# Fitting a nanobody to a Chloroflexota stress protein domain

The target was a general stress protein 17M-like domain-containing protein from Chloroflexota, and the sequence used may represent a single domain of it. The binding site covered a short strand, the loop that follows it and parts of the surrounding helices.

Target sequence: MSTYQNPNPQQTPIVAGVFQSENQAKVAVDELRKHNFAHDQIGVAIPEKSQVDSLSQDFMKLGVPQQQASYYESEFNSGHIVVSVRPDGREGEAEHILRDSGGYDQGEKKMGEEPPMKNEGER

Starting nanobody sequence: EVQLLESGGGLVQPGGSLRLSCAASGFTFSNYAMSWVRQAPGKGPEWVSGISASGSFTYYAASVKGRFTISRDNSKNTLYLQMNSLRAEDTAVYYCARYSSYFLFGPAEPRGQGTLVTVSS

Predicted complex (target, then binder):
């Protein structure tokens, strides 16, 4: 930690989305990059066996509230990918891109109007 | 002490191929995501490609996607970059960099002295 501190509770300095497949996550990263989010603004959390730290603790260090960080860790432990963005003032744009690429988040309405009706369509 | 030693660079014609290697020591290589970063003369560093700790996830900058392949051999503590269909704009010093256990996020960690790739016709 050098000069940047990030525990500002009225702003969420990280926007994130959960993705069920690697291909969807890569599409999200491609779109973020096309819209000039730098690689150091983007994180991709891939569930793997040899993880040494807690994902939720890492997100909380970046300013994500505990309940939301726990949600991301639960999704990650289920085998899902979490893509995060440090938006640097472009929160709505980052969120829009993540959702348009198939990402979801429980902190707001994880489906973004995705109807979890009777398993009759896409998953 | 973390050490990263890049090799495999050289002079090649456009359309040619090279394979870069990065020998890692001083840390548990298999616990860290890794990346390749390049720096052309007089330019800032450009992120090229990244790979997760197990190698199961890879990602590429748009400028190299389809031409470059990142890989790793955790039993040999070595990161690789296969570069095909090389172009003049690929001319740069290439560095490997240690990243994190599962994030491609934040500033680059220590990197080695780099290996020079020159693509010239």
């Amino acid at each position: 930690m050098s000069t940047y501190q990030n525990p500002n509770p009225q702003q969420t300095p990280i926007v994130a989305g959960v993705f069920q497949s690697e291909n969807q996550a890569k599409v999200a990263v491609d779109e973020l990059r096309k819209h000039n989010f730098a690689h150091d603004q983007i994180g991709v959390a891939i569930p793997e066996k040899s993880q040494v730290d807690s994902l939720s603790q890492d997100f909380m260090k970046l300013g994500v509230p505990q309940q939301q960080a726990s949600y991301y860790e639960s999704e990650f432990n289920s085998g899902h990918i979490v893509v995060s963005v440090r938006p640097d003032g472009r929160e709505g744009e980052a969120e829009h891109i993540l959702r348009d690429s198939g990402g979801y988040d429980q902190g707001e309405k994880k489906m973004g109007e995705e109807p979890p009706m009777k398993n009759e369509g896409e998953r | 002490e973390v050490q990263l030693l890049e090799s495999g660079g050289g002079l090649v014609q456009p359309g040619g191929s090279l394979r870069l290697s990065c020998a890692a020591s001083g840390f548990t290589f298999s616990n860290y995501a890794m990346s390749w970063v390049r720096q052309a003369p007089g330019k800032g560093p450009e992120w090229v490609s990244g790979i997760s700790a197990s190698g199961s996830f890879t990602y590429y900058a748009a400028s190299v996607k389809g031409r470059f392949t990142i890989s790793r051999d955790n039993s040999k503590n070595t990161l690789y970059l296969q570069m095909n269909s090389l172009r003049a704009e690929d001319t740069a010093v290439y560095y490997c960099a240690r990243y994190s256990s599962y994030f491609l996020f934040g500033p680059a960690e220590p990197r080695g002295q780099g290996t020079l790739v020159t693509v010239s016709s």

All structures and binding effects here came from model predictions, so experiments might show something different. Each mutant was built on and compared with the reference, meaning the best design up to that point. Residues are numbered sequentially along each chain, without an antibody numbering scheme.

## The strand surface and its CDR2 flank

Changing the binder's Phe103 to Asp was predicted to weaken binding greatly. In the starting design, this CDR3 ring lay against target Gly43, Ala45 and Phe59. The mutant could not be placed reliably on the target, probably because a short, charged side chain pays heavily for leaving water to enter a nonpolar patch.

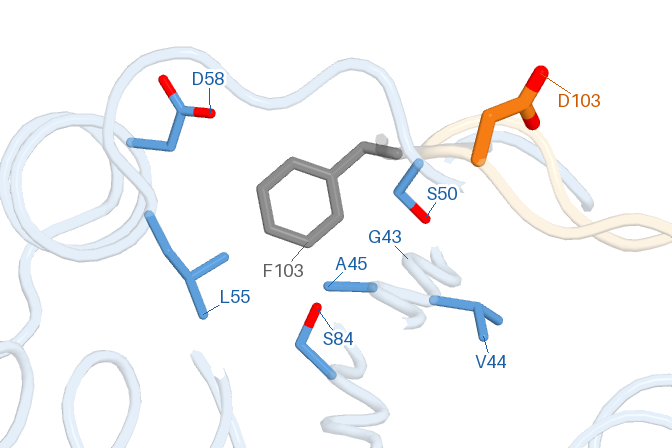
Binder Phe103 to Asp, with the old side chain in gray, the new one in orange and target residues, including Gly43, Ala45 and Asp58, in blue. Here and below, any dashes link polar atoms that lie close in one sampled model; the description keeps to bonds found in a majority of the models.

A mutant combining Ser52 to Leu in CDR2 with Leu104 to Val in CDR3 was predicted to bind far worse. Ser52 had hydrogen-bonded to target Glu48, while Leu104 only grazed target Ile42, Gly43 and Val44. Losing the serine hydroxyl was a plausible cause, though this pair could not separate the two effects.

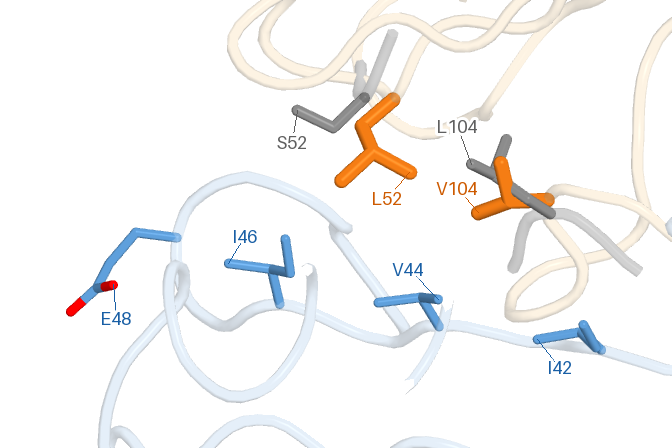
Binder Ser52 to Leu and Leu104 to Val beside target Ile42, Val44, Ile46 and Glu48.

Predicted binding fell sharply with Ser56 to Asn. This CDR2 serine had made only glancing contact with target Glu22, Ile46 and Glu48, and the mutant had no dependable bound structure. The contacts did not explain so large a loss.

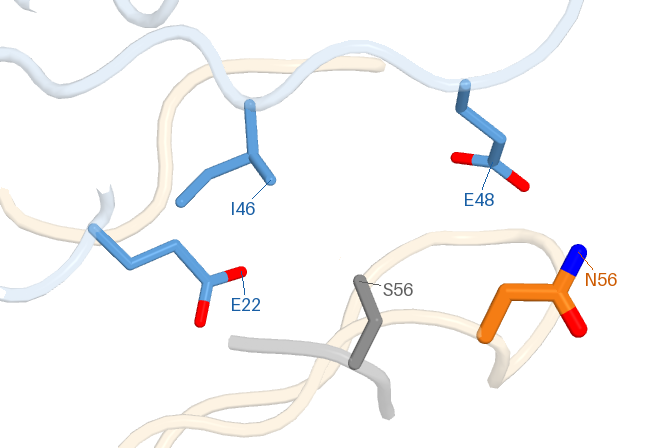
Binder Ser56 to Asn near target Glu22, Ile46 and Glu48.

Together, Tyr59 to Phe and Phe103 to His greatly reduced predicted binding. Tyr59 in CDR2 had rested against target Val29 and Asp30 and hydrogen-bonded to the latter. Phenylalanine lacks the hydroxyl for that bond, while histidine brought polarity to the position facing target Gly43 and Ala45. Either substitution could have been responsible.

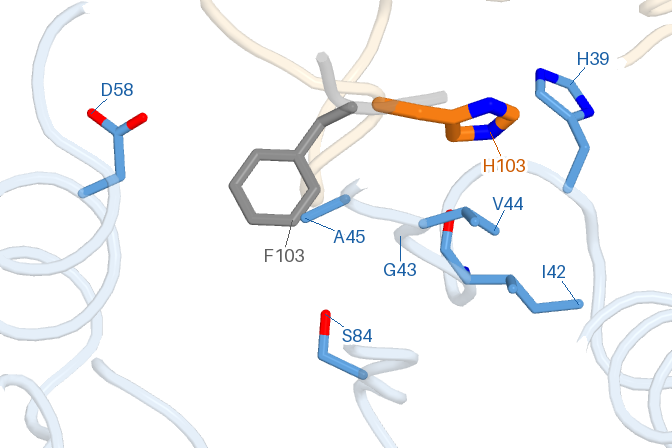
Binder Phe103 to His near target Gly43, Val44, Ala45 and Asp58.

## CDR2 between the target's loop and helix

On its own, Ser52 to Leu was predicted to weaken binding severely. A leucine side chain cannot replace the hydrogen bond to target Glu48, and it needs more room than serine. This substitution was enough to produce a large loss without Leu104 to Val, whose own effect remained unknown.

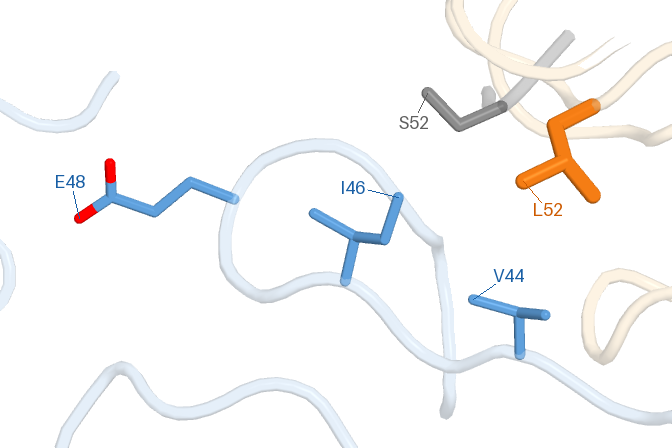
Binder Ser52 to Leu with target Val44, Ile46 and Glu48.

The Ser52 to Tyr mutant was also predicted to bind much worse. Tyrosine has a hydroxyl but holds it far from the backbone, at the end of a bulky ring. Alongside the leucine result, this suggested that reaching target Glu48 from here required a side chain both small and polar.

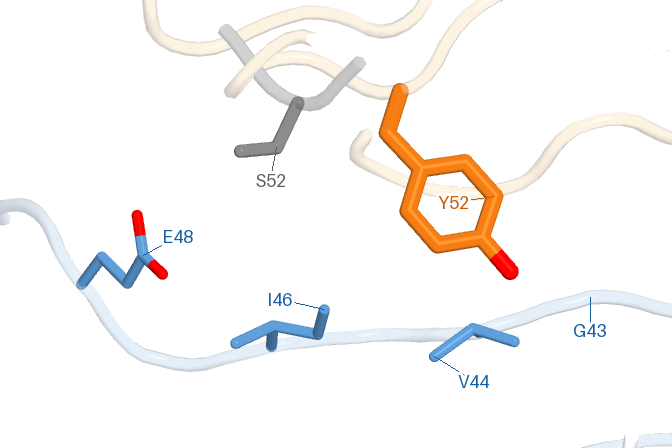
Binder Ser52 to Tyr with target Gly43, Val44, Ile46 and Glu48.

Changing Phe57 to Leu reduced predicted binding by a wide margin. The CDR2 ring had spanned Glu22 and Lys26 on a target helix, Val44 on the strand and Ile46 just beyond it. Leucine is hydrophobic too, but may have lacked the broad, flat face needed to cover that surface.

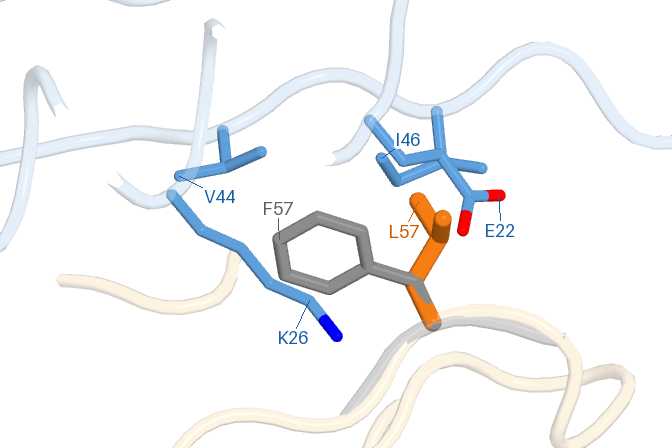
Binder Phe57 to Leu, laid onto the reference pose beside target Glu22, Lys26, Val44 and Ile46.

## CDR3 along the strand, CDR2 beside it

Phe105 to Lys was predicted to make binding far weaker. This CDR3 phenylalanine had contacted target Gln41, Ile42, Leu62 and Arg86. The mutant's placement was uncertain, but exchanging a ring for a flexible, positively charged chain probably sacrificed nonpolar contact. The starting design was still the reference.

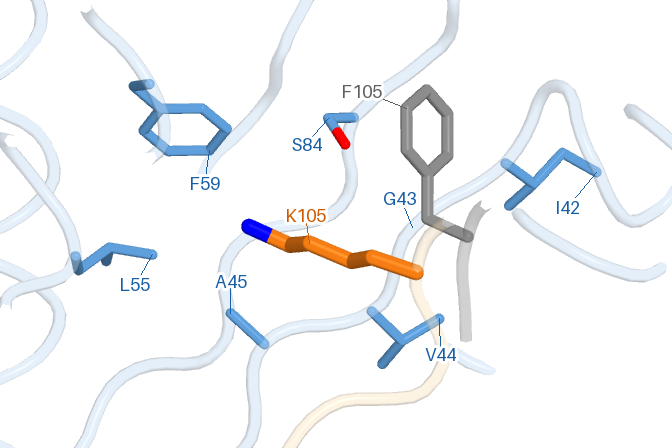
Binder Phe105 to Lys, overlaid on the reference pose near target Ile42, Gly43, Val44 and Phe59.

Ala53 to Ser in CDR2, combined with Phe103 to Ile in CDR3, improved predicted binding. Position 53 brushed target Glu48 both before and after. Ile103 kept the contact with target Gly43 but gave up those with Ala45 and Phe59. Elsewhere, binder Ser54 settled against target Glu48, and binder Phe105 against target His39.

Unlike aspartate or histidine, isoleucine kept position 103 nonpolar, and its smaller size may have let neighboring residues seat better. Neither substitution was tested alone, so the credit belonged to the pair. Both were carried forward in the new reference.

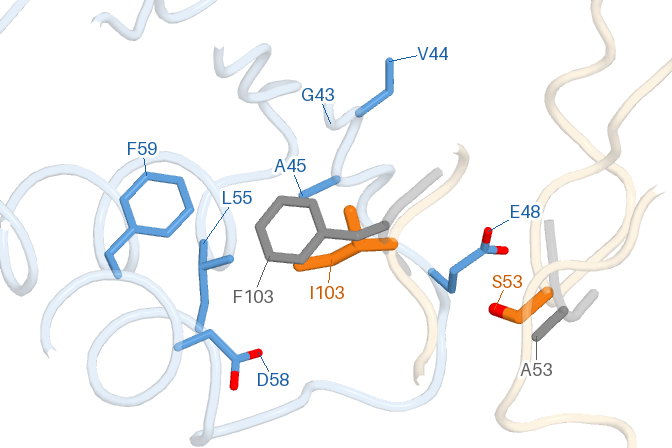
Binder Ala53 to Ser and Phe103 to Ile, with target Gly43, Ala45, Glu48 and Phe59.

Against this reference, Tyr102 to Leu with Gly106 to Ala was predicted to bind far worse. Tyr102 had hydrogen-bonded to the backbone of target Leu55 and leaned on target Phe76. Gly106 had formed backbone-to-backbone hydrogen bonds with target His39 and Ile42. Leucine removed the ring and hydroxyl, while alanine's methyl group may have hindered the close approach of the backbones. Their shares of the loss were unresolved.

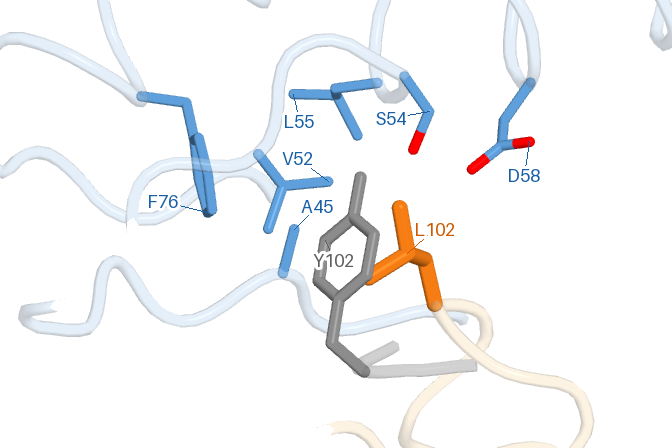
Binder Tyr102 to Leu, placed on the reference pose near target Val52, Leu55, Asp58 and Phe76.

## CDR2 against the helix face

Phe57 to Tyr caused a large drop in predicted binding. The substitution added only a hydroxyl to the ring lying among target Glu22, Lys26, Val44 and Ile46. With leucine also disfavored, a likely reading was that this site matched phenylalanine closely and had little room for a polar tip.

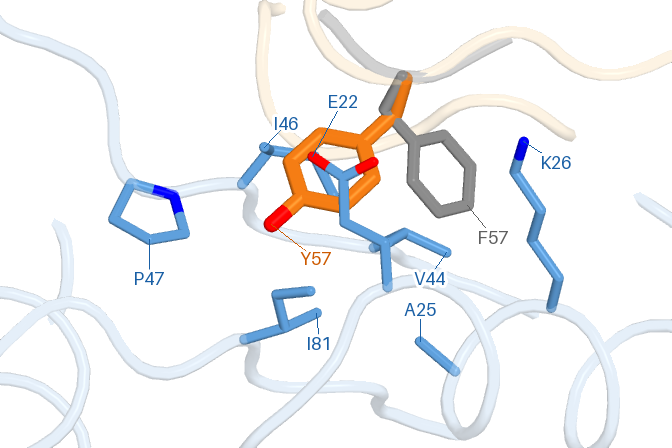
Binder Phe57 to Tyr, superimposed on the reference pose among target Glu22, Ala25, Lys26, Val44 and Ile46.

The mutant carrying Thr58 to Gln and Tyr59 to Asn was predicted to bind much worse. Thr58 had bonded to target Lys26 through its own backbone, which glutamine could in principle also do. Asparagine, however, lacks the reach and ring surface that Tyr59 had offered target Val29 and Asp30. That made position 59 the likelier cause, although it was never changed alone.

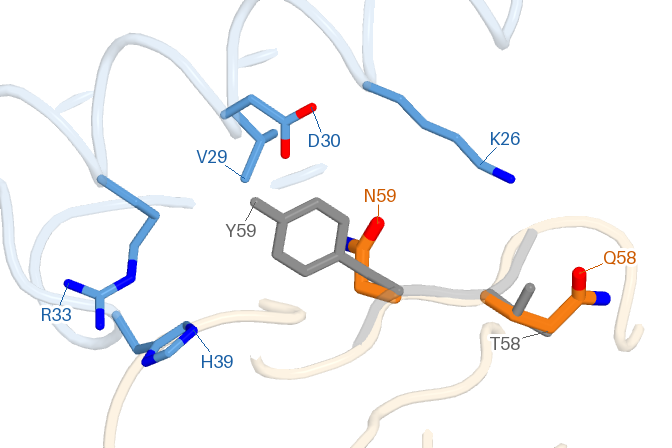
Binder Thr58 to Gln and Tyr59 to Asn, laid onto the reference pose by target Lys26, Val29, Asp30 and Arg33.

## The CDR3 aromatics and the CDR2 turn

Pairing Ser54 to Thr with Tyr102 to Asn was predicted to weaken binding greatly. Binder Ser54 had sat against target Glu48, bonding through both backbone and side chain. Threonine's extra methyl may have crowded that turn, while asparagine was probably too short to replace tyrosine at target Leu55 and Phe76. The two effects could not be told apart.

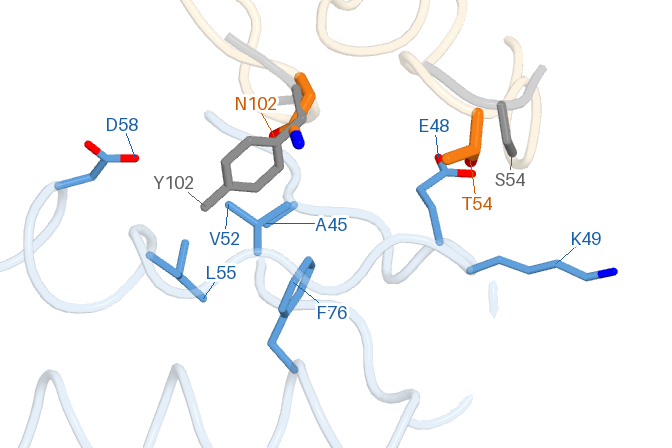
Binder Ser54 to Thr and Tyr102 to Asn, overlaid on the reference pose with target Glu48, Leu55, Asp58 and Phe76.

With Phe105 to Val, predicted binding was heavily reduced. In the current reference, the ring nestled among target Val29, His39, Ile42 and Val44. Valine preserved the nonpolar character that lysine had removed, so the two losses together suggested that the ring's size and shape mattered as well.

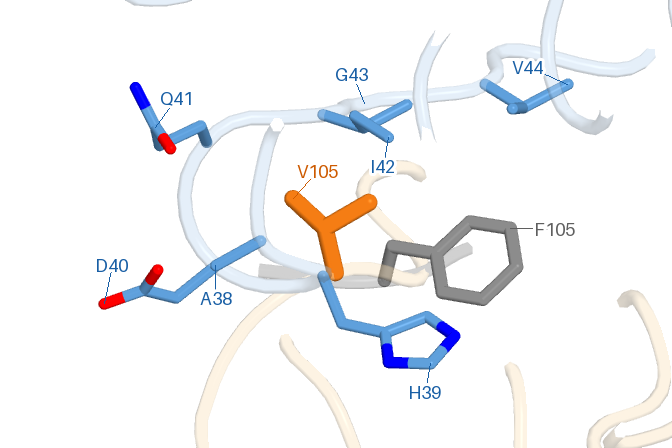
Binder Phe105 to Val, placed on the reference pose beside target His39, Ile42 and Val44.

The Tyr102 to Phe mutant was predicted to bind far worse. It retained a ring that could meet target Phe76 but lost the hydroxyl that had bonded to the backbone of target Leu55. No reliable complex emerged, yet so small a chemical change pointed to that hydroxyl as an important anchor.

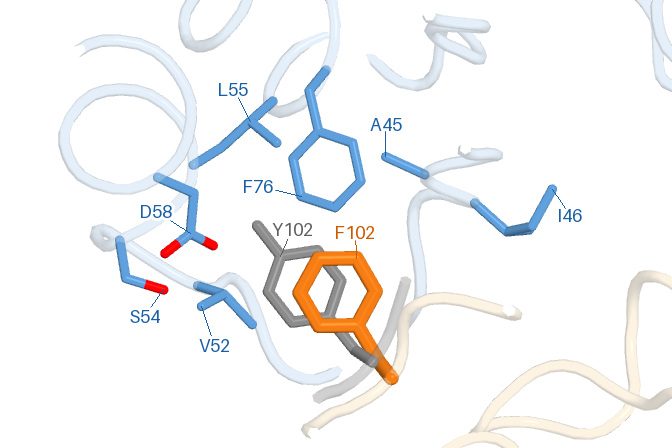
Binder Tyr102 to Phe, superimposed on the reference pose near target Leu55, Asp58 and Phe76.

Tyr102 to Arg likewise reduced predicted binding steeply. Arginine touched target Val52 and formed a salt bridge with target Asp58, replacing the tyrosine's contacts with Leu55 and Phe76. Binder Trp47 and Ile103 gained contacts with target Arg33 and Leu55, respectively, but binder Tyr59 lost both its packing and its hydrogen bond with target Asp30. The salt bridge apparently came with a shift that cost more across the interface than it returned.

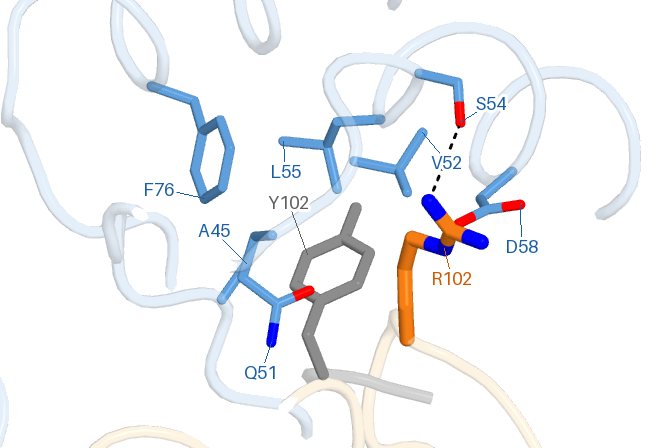
Binder Tyr102 to Arg with target Val52, Leu55, Asp58 and Phe76.

Changing the binder's Ser54 to Gly was predicted to strengthen binding. Glycine gave up the side-chain contacts with target Glu48 but kept the backbone hydrogen bond, and the backbones of binder Gly55 and Ser56 gained bonds to the same glutamate. Glycine can adopt backbone angles that are difficult for serine and especially threonine, which may have let the turn curl around the negative charge. This substitution was carried forward.

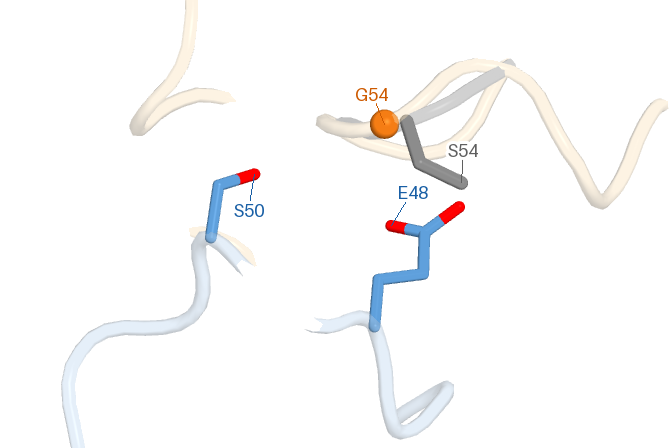
Binder Ser54 to Gly beside target Glu48 and Ser50.

## The assembled interface

The best design of the series carried Ala53 to Ser, Ser54 to Gly and Phe103 to Ile. It was predicted to bind far better than the starting nanobody, and its interface was modelled with confidence.

Best design sequence: EVQLLESGGGLVQPGGSLRLSCAASGFTFSNYAMSWVRQAPGKGPEWVSGISSGGSFTYYAASVKGRFTISRDNSKNTLYLQMNSLRAEDTAVYYCARYSSYILFGPAEPRGQGTLVTVSS

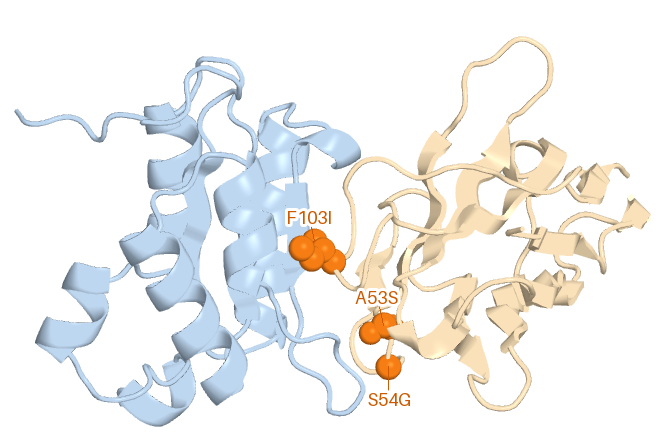
The whole final complex, with the target in pale blue, the binder in pale orange and the side chains that differ from the start as orange spheres.

## What this target wants from a binder

Around target Glu48, the predictions favored a compact CDR2 turn rich in hydrogen bond donors. In the best design, binder Ser52, Ser53 and Ser56 offered their hydroxyls to this glutamate, while the backbone from Ser53 through Ser56 bonded to it as well. Serine suited positions 52 and 56, and glycine suited 54.

Along the neighboring helix, the predictions favored phenylalanine at binder position 57, bridging target Glu22 and Lys26 to Val44 and Ile46. Binder Thr58 held target Lys26 through its backbone, and Tyr59 supplied a ring and hydroxyl to target Val29 and Asp30, although these positions were only tested in double mutants.

On the strand, the favored CDR3 combined nonpolar side chains with backbone pairing. Binder Ile103, which arrived together with Ser53, covered target Gly43, and Phe105 filled the space among target Val29, His39, Ile42 and Val44. The backbone of binder Leu104 paired with target Val44, and that of Gly106 with His39 and Ile42, while framework Trp47 rested against the same histidine. Binder position 102 called for tyrosine, which in the best design bonded to target Asp58 and the backbone of Leu55.

The predictions argued against larger side chains at binder positions 52 and 56, against the charged residues tried at 102, 103 and 105, and against smaller aliphatic replacements for the rings at 57 and 105. Even phenylalanine and tyrosine were not interchangeable: predicted binding favored the bare ring at position 57 and the hydroxyl at position 102.